Shaping a nanobody against GreA

The surface this nanobody covers on the bacterial transcription elongation factor GreA is built from strands, helices and the loops between them. It mixes greasy and aromatic side chains with prolines, small polar residues and charged groups. All structures and effects on binding described here are computed, and none has been measured.

The target sequence is: MPQYLSEEGLEQCKQELEELKLKRQETAKRLEEAKALGDLSENQEYSSAREAQAFNEGKILELEQLLREATVIDKNHRSSVARIGSTIEVRANGKTQSFTIVGSEEANPATGKISNESPLGKSFLDRKAGDKVEVETPGGKVVYTIVTIK

The starting nanobody is: QVQLVESGGGLVQPGGSLRLSCAASGFTGFFSRVKTMGWFRQAPGQGLEAVAAIDVRSGSTYYADSVKGRFTISRDNSKNTLYLQMNSLRAEDTAVYYCAADRGRGPLIEGAVDYWGQGTLVTVSS

In silico complex, binder last:
Amino acid sequence: MPQYLSEEGLEQCKQELEELKLKRQETAKRLEEAKALGDLSENQEYSSAREAQAFNEGKILELEQLLREATVIDKNHRSSVARIGSTIEVRANGKTQSFTIVGSEEANPATGKISNESPLGKSFLDRKAGDKVEVETPGGKVVYTIVTIK
Amino acid sequence: QVQLVESGGGLVQPGGSLRLSCAASGFTGFFSRVKTMGWFRQAPGQGLEAVAAIDVRSGSTYYADSVKGRFTISRDNSKNTLYLQMNSLRAEDTAVYYCAADRGRGPLIEGAVDYWGQGTLVTVSS
């Protein structure tokens, strides 16, 4: 399944990966020092250092996979139909708000960035201004009316 | 298939405590897509209220003002389990509590939640 990133998101992922690779050396030194102590105290620090290493290596693998498989969102995406990268203005319950449809890695609903894979993001794809979109929640249906698509 | 199962609800007296659990399963695959987990609640006759959320990587937490200082959200990554410790419970905390998971970061927004649990009832009554 394709992963989507903006050009900015791609660059941020590259920068984060670089930082994690630098931390790799710090973690390796920490393990070497813990291993050299050789007692119960060393076992606790060794376990902690191993855990930190596993976490860091896991993040590296995740970002490397993302960078290999990501599709970069074309910022030339003016369209009358909502696509990944579109910013849409919607109305719900008399309120107007804006959403930008992004890949899941960049989603932050509180700032208006919704995942193309979320129920809400999926429901906006291929829609046009004037369309109504319903999302089911335990509290009932939430209905959005699309006002504009940029 | 992602599943969220809540437990730990029940009847408690005002001032009491409960700990809710949410077991998460079906996050199989190389990349975990869920970035935020949390809790919503629905009191009788009311809409859903976002209660608390936690970023599964950073551990950053978010709380509704109505529960700050009384509720604590936490997560056990090794068991893929989300907890909500609810202390100093009040009658207005009576609600069905829903576990929620989101592929985005930041505070949870009802319409953007990717996965919902079935809910567990908490009743605070003397």

Residues are numbered sequentially along each chain, not by an antibody scheme. Each mutant is compared with the template, meaning the best design so far. The first template is the starting nanobody, which has no reliably predicted position on GreA.

What does D114H, in the binder's CDR3 loop, do? It is expected to enhance affinity. The nanobody now takes up a defined position, with its H114 resting against target S118. Target E117 is next door, so replacing a negative aspartate with a mostly neutral ring plausibly removes repulsion while adding surface for contact. This mutant becomes the template.

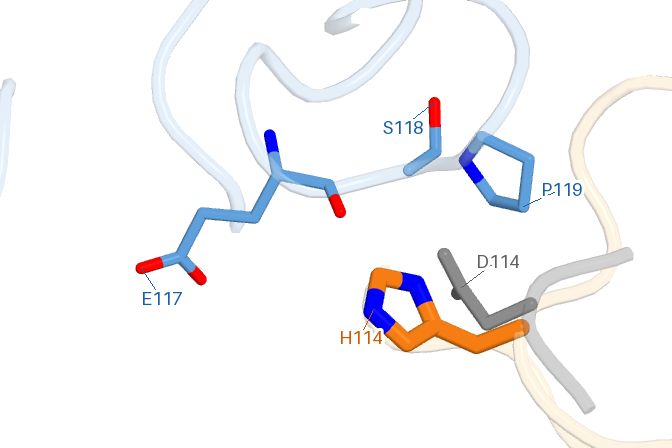
D114H is shown near target E117, S118 and P119, with the old side chain gray, the new one orange and the target's residues blue. In every panel, a dashed line is a polar contact in that particular model; the description keeps to bonds found in a majority of the models.

How does the binder fare with R57N in CDR2 plus G106S and P107N in CDR3? Together they are expected to reduce affinity sharply. In the template, binder R57 forms a salt bridge with target E16, although it also lies near the like charge of target K59. Binder G106 grazes target N108, and binder P107 leans on target A110. The mutant cannot be placed reliably, and this comparison does not divide the blame among its mutations.

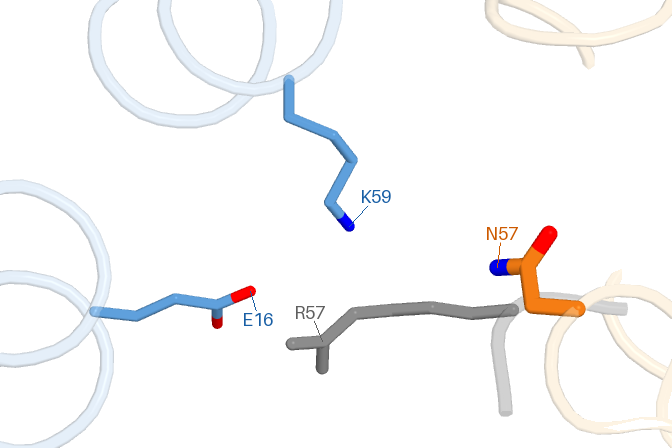
R57N is shown with target E16 and K59.

What if CDR3 takes a larger side chain through A112F? The mutation is expected to reduce affinity, so the template stays. The small binder A112 sits against target P109, whereas the phenylalanine mutant has no settled binding mode. With the rest of the loop as it stands, the ring may be hard to accommodate.

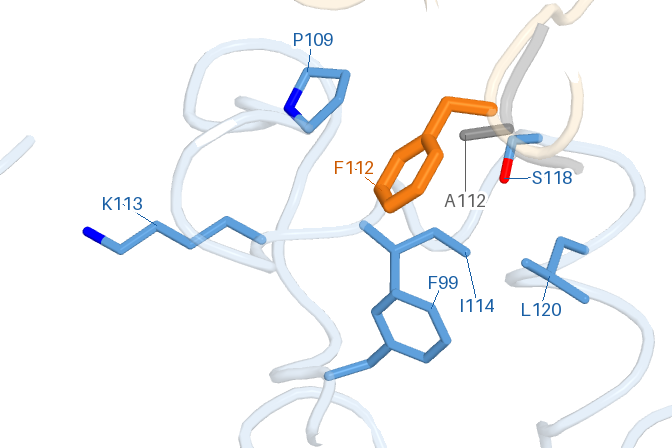
A112F is shown among target F99, P109, K113, I114, S118 and L120.

What follows from combining R105G, I109D and G111F in CDR3? Reduced affinity is expected. The template uses backbone-to-backbone hydrogen bonds from binder R105 to target A107 and from binder G111 to target L120, while binder I109 lies against target P109 and A110. The mutant's placement is uncertain. Putting a charge on that nonpolar patch could be costly, as could changing where the loop has flexible glycines, but neither effect is isolated.

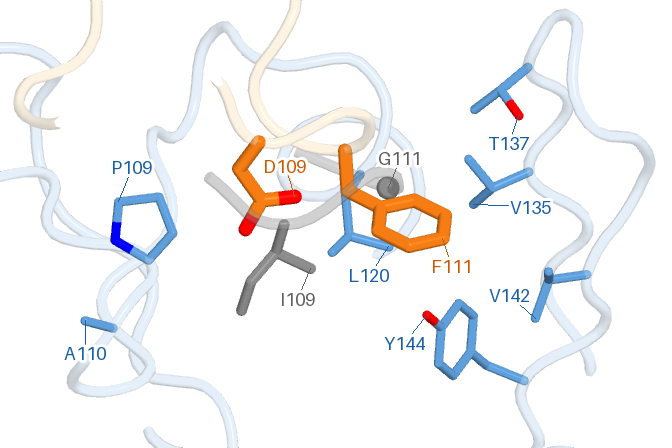
G111F and I109D are shown with target P109, A110, L120, V135, T137, V142 and Y144.

What does G106S do by itself? It is expected to reduce affinity greatly. Binder G106 makes only glancing contact with target N108, so contacts do little to explain why the serine mutant loses its defined position. Glycine permits backbone angles that other residues resist, and CDR3 may need them here. This mutation could be enough to account for the earlier loss alongside R57N and P107N, though that does not clear those two.

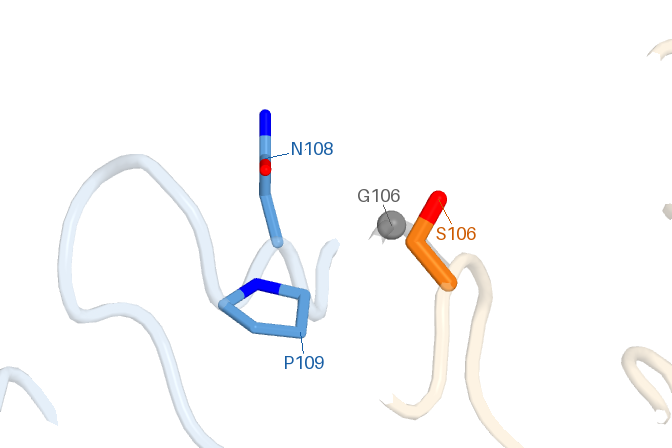
G106S is shown beside target N108 and P109.

And what of P107I, at the next position in the loop? This mutation is expected to reduce affinity. Binder P107 touches target A110, but with isoleucine no dependable complex emerges. Both side chains are nonpolar, which suggests that proline's restraint on the backbone matters more than greasiness. The template keeps its proline.

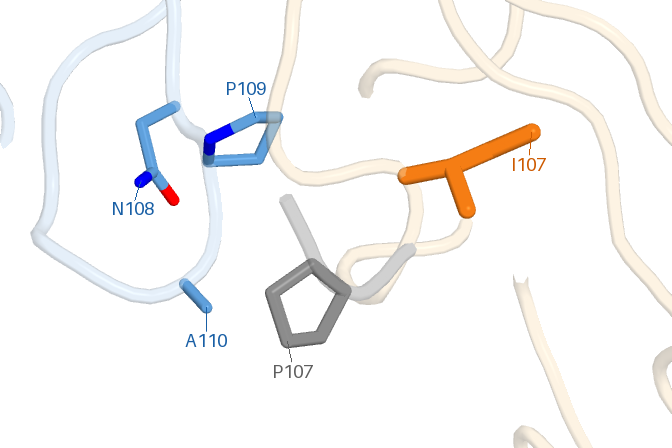
P107I is laid onto the template's pose, beside target N108, P109 and A110.

How do R57N, R105N and A112F behave together? The set is expected to reduce affinity. In the template, binder R57 pairs with target E16, the backbone of binder R105 bonds to target A107, and binder A112 meets target P109. The mutant has no trustworthy arrangement in which to follow those contacts. A112F is already unfavorable alone, and the asparagines do not rescue it.

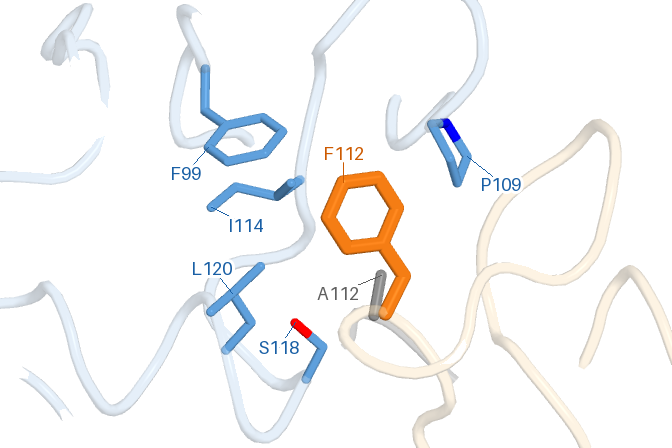
A112F is shown with target F99, P109, I114, S118 and L120.

What happens when G111L accompanies A112F? The pair is expected to enhance affinity greatly. Binder position 111 trades its backbone hydrogen bond to target L120 for light leucine contacts with target L120, V135, T137, V142 and Y144. Binder F112 keeps alanine's contact with target P109 and also reaches target F99, G112 and I114. Elsewhere, binder framework residue L48 meets target P138 and binder H114 gains a hydrogen bond to target S115, while binder E110 loses touch with target V142.

Since A112F alone is unfavorable, its effect appears to depend on its neighbor. Leucine may reseat the loop so that both side chains can cover the hydrophobic face of the target's strands. G111L is not tried alone, so the credit belongs to the pair, and both enter the template.

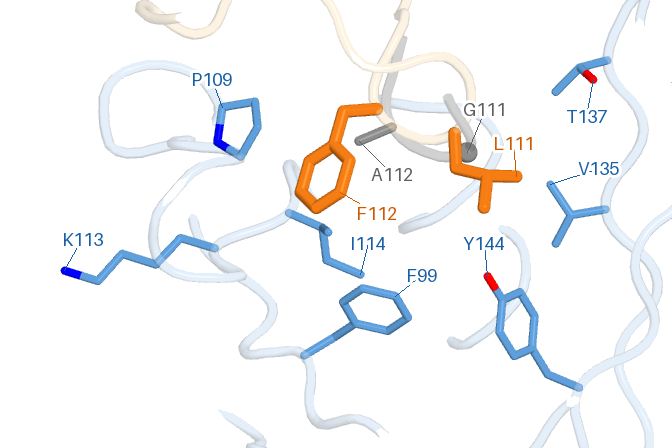
G111L and A112F are shown with target F99, P109, K113, I114, V135, T137 and Y144.

How does the new template respond to H114R? A large reduction in affinity is expected. Binder H114 hydrogen-bonds to target S115 and rests on target S118, whereas the arginine mutant cannot be positioned with confidence. A positive charge might seem suited to nearby target E117, but the long side chain probably fits poorly where the compact ring sits.

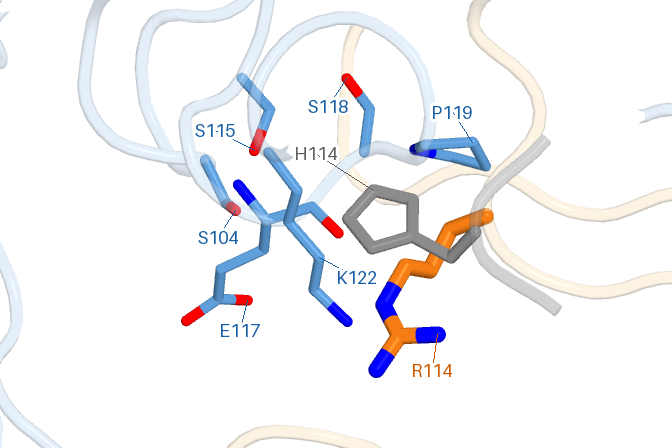
H114R is shown with target S104, S115, E117, S118, P119 and K122.

What about a different ring there, with H114Y? This too is expected to reduce affinity strongly. The histidine's contacts with target S115 and S118 give way to an unresolved binding mode. Tyrosine is larger and carries its polar group farther out, so the site seems to ask for a particular size and bonding geometry beyond aromatic character.

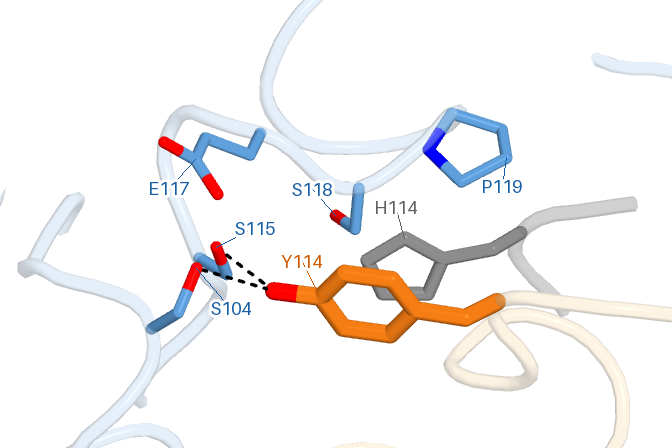
H114Y is shown with target S104, S115, E117, S118 and P119.

Does it matter where a side chain branches, as in L111I? Affinity is expected to stay about the same. Binder I111 sits more firmly against target L120, V135, V142 and Y144 than leucine does, without leucine's faint contact with target T137. Binder H114 settles closer to target S115, while binder F112 parts from target G112. The patch apparently accepts either aliphatic shape, and the template retains leucine.

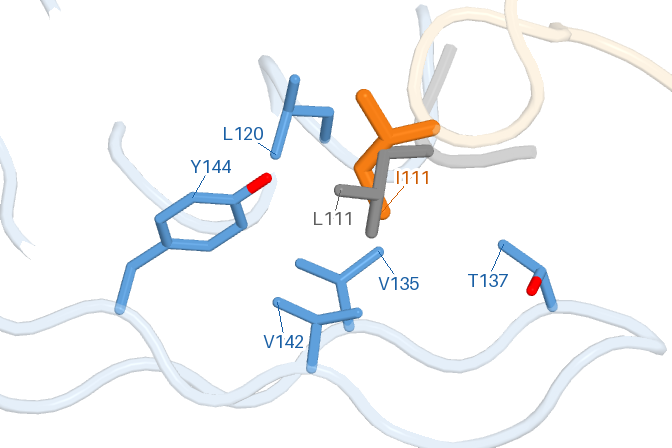
L111I is shown with target L120, V135, T137, V142 and Y144.

What comes of altering charges with R33E in CDR1 and D102N and G104K in CDR3? These mutations are expected to reduce affinity severely. In the template, binder R33, D102 and G104 only brush target Q3, P109 and A107, respectively, and the mutant has no clear placement. Such faint contacts do not explain so large a loss. Changed electrostatics or loop shape might, but no single mutation can be blamed.

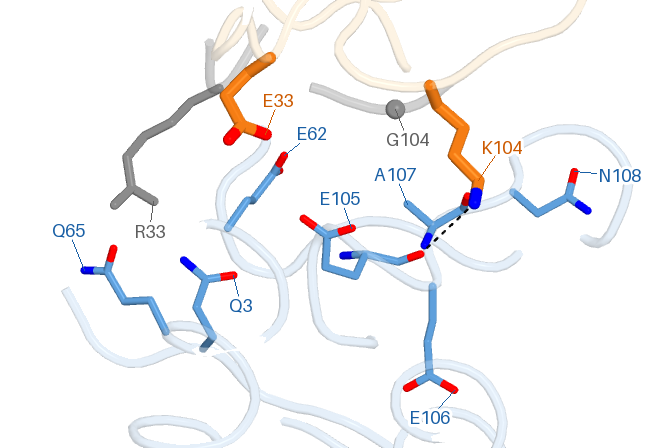
R33E and G104K are shown with target Q3, E62, Q65, E105, E106, A107 and N108.

What if H114D restores the starting residue in the present template? The reversal is expected to reduce affinity greatly. This mutant still has a defined position, and binder D114 even keeps the hydrogen bond to target S115. However, it loses the contact with target S118, while binder F112 leaves target G112 and binder framework residue W116 leaves target T137. The hydrogen bond alone thus seems insufficient. Histidine probably suits the site by combining that bond with a compact ring and no negative charge near target E117.

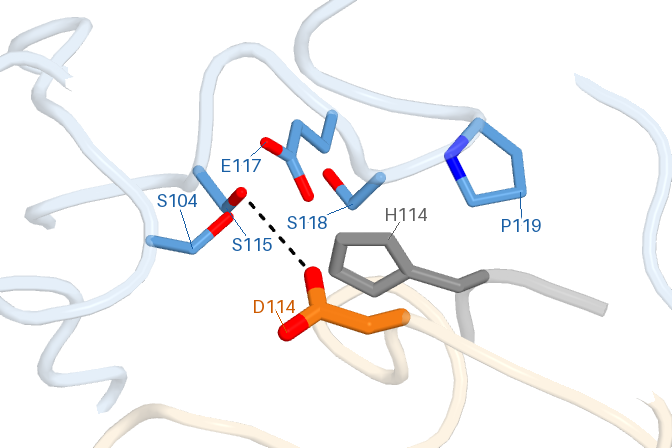
H114D is shown with target S104, S115, E117, S118 and P119.

How does CDR3 take G104P together with F112W? The combination is expected to reduce affinity steeply. In the template, binder G104 skims target A107 and binder F112 nestles among target F99, P109, G112 and I114. No reliable complex is predicted for the mutant. Tryptophan may be too bulky, or proline may distort the loop, and this mutant cannot distinguish the two.

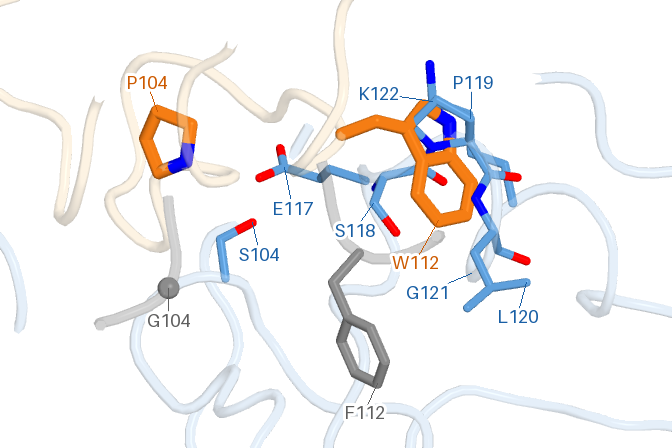
G104P and F112W are laid onto the template's pose, with target S104, E117, S118, P119, L120, G121 and K122.

What is the effect of R103L in CDR3? It is expected to enhance affinity. Binder R103 lies against target S104 and forms a salt bridge with target E117. Leucine touches both residues without the charge, and binder R33 takes over the salt bridge. Binder H114 also gains contact with target E117, although binder F112 loses that with target G112. Giving up a salt bridge can apparently pay when another residue supplies it and the surroundings pack closely. R103L joins the template.

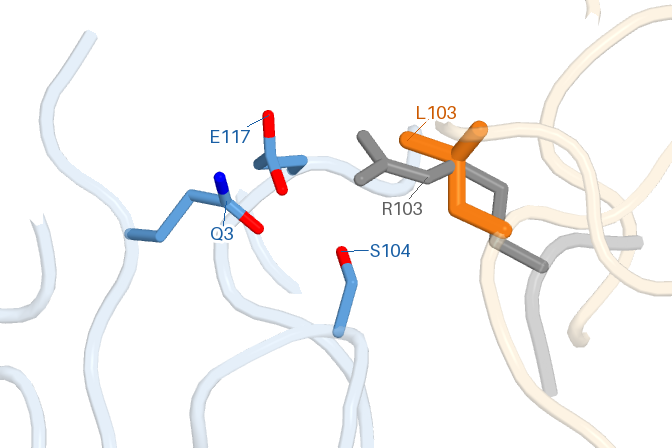
R103L is shown with target Q3, S104 and E117.

What results from one mutation in each CDR, namely S32A, R57T and G104H? Enhanced affinity is expected, and all three are kept. Binder position 32 has no lasting target contact as either serine or alanine. Binder R57, which in this template lies against target F55 and G58 and pairs with target E62, becomes a threonine that touches only F55. Binder G104, here just grazing target S104, becomes a histidine resting on target A107 and P109. That added contact is a plausible source of the gain, but the mutations are not tested separately.

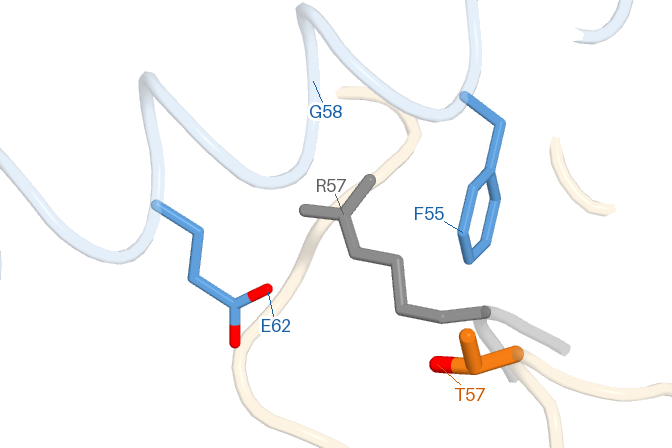
R57T is shown with target F55, G58 and E62.

The best design overall carries S32A, R57T, R103L, G104H, G111L, A112F and D114H. Its interface is predicted with confidence, and the mutations together are expected to enhance affinity greatly over the start. Its sequence is: QVQLVESGGGLVQPGGSLRLSCAASGFTGFFARVKTMGWFRQAPGQGLEAVAAIDVTSGSTYYADSVKGRFTISRDNSKNTLYLQMNSLRAEDTAVYYCAADLHRGPLIELFVHYWGQGTLVTVSS

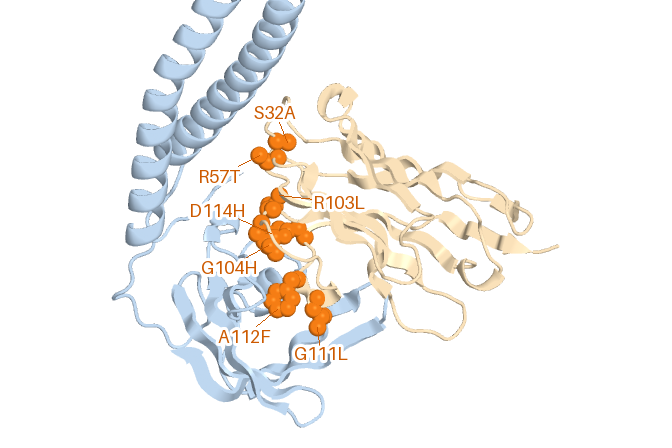
The whole final complex is shown with the target pale blue, the binder pale orange and the side chains that differ from the start as orange spheres.

Against GreA, the predictions favor an interface carried mainly by CDR3. They favor leucine or isoleucine at binder position 111, near target V142, paired with phenylalanine at 112 against target F99, P109, I114 and L120. At binder position 114 they prefer histidine, which in the final model hydrogen-bonds to target S104 and S115 and lies against target E117 and S118. Leucine is preferred to arginine at binder position 103, beside target S104.

Other contacts in the final model surround this core, though their individual worth is untested. Binder H104 and I109 cover target P109, binder E110 hydrogen-bonds to target T137 and the backbone of G139, and binder framework residues L48, Y98 and W116 gather around target P138. Binder T57 meets target F55. Positive side chains answer the acidic groups, with binder R33 pairing with target E117 and binder K35 with target E62 and E105, despite nearby target K59.

The predictions disfavor aspartate, arginine or tyrosine at binder position 114, and phenylalanine at 112 while 111 remains glycine. They also disfavor serine at binder position 106 and isoleucine at 107, where glycine and proline probably help CDR3 hold the shape that fits this surface.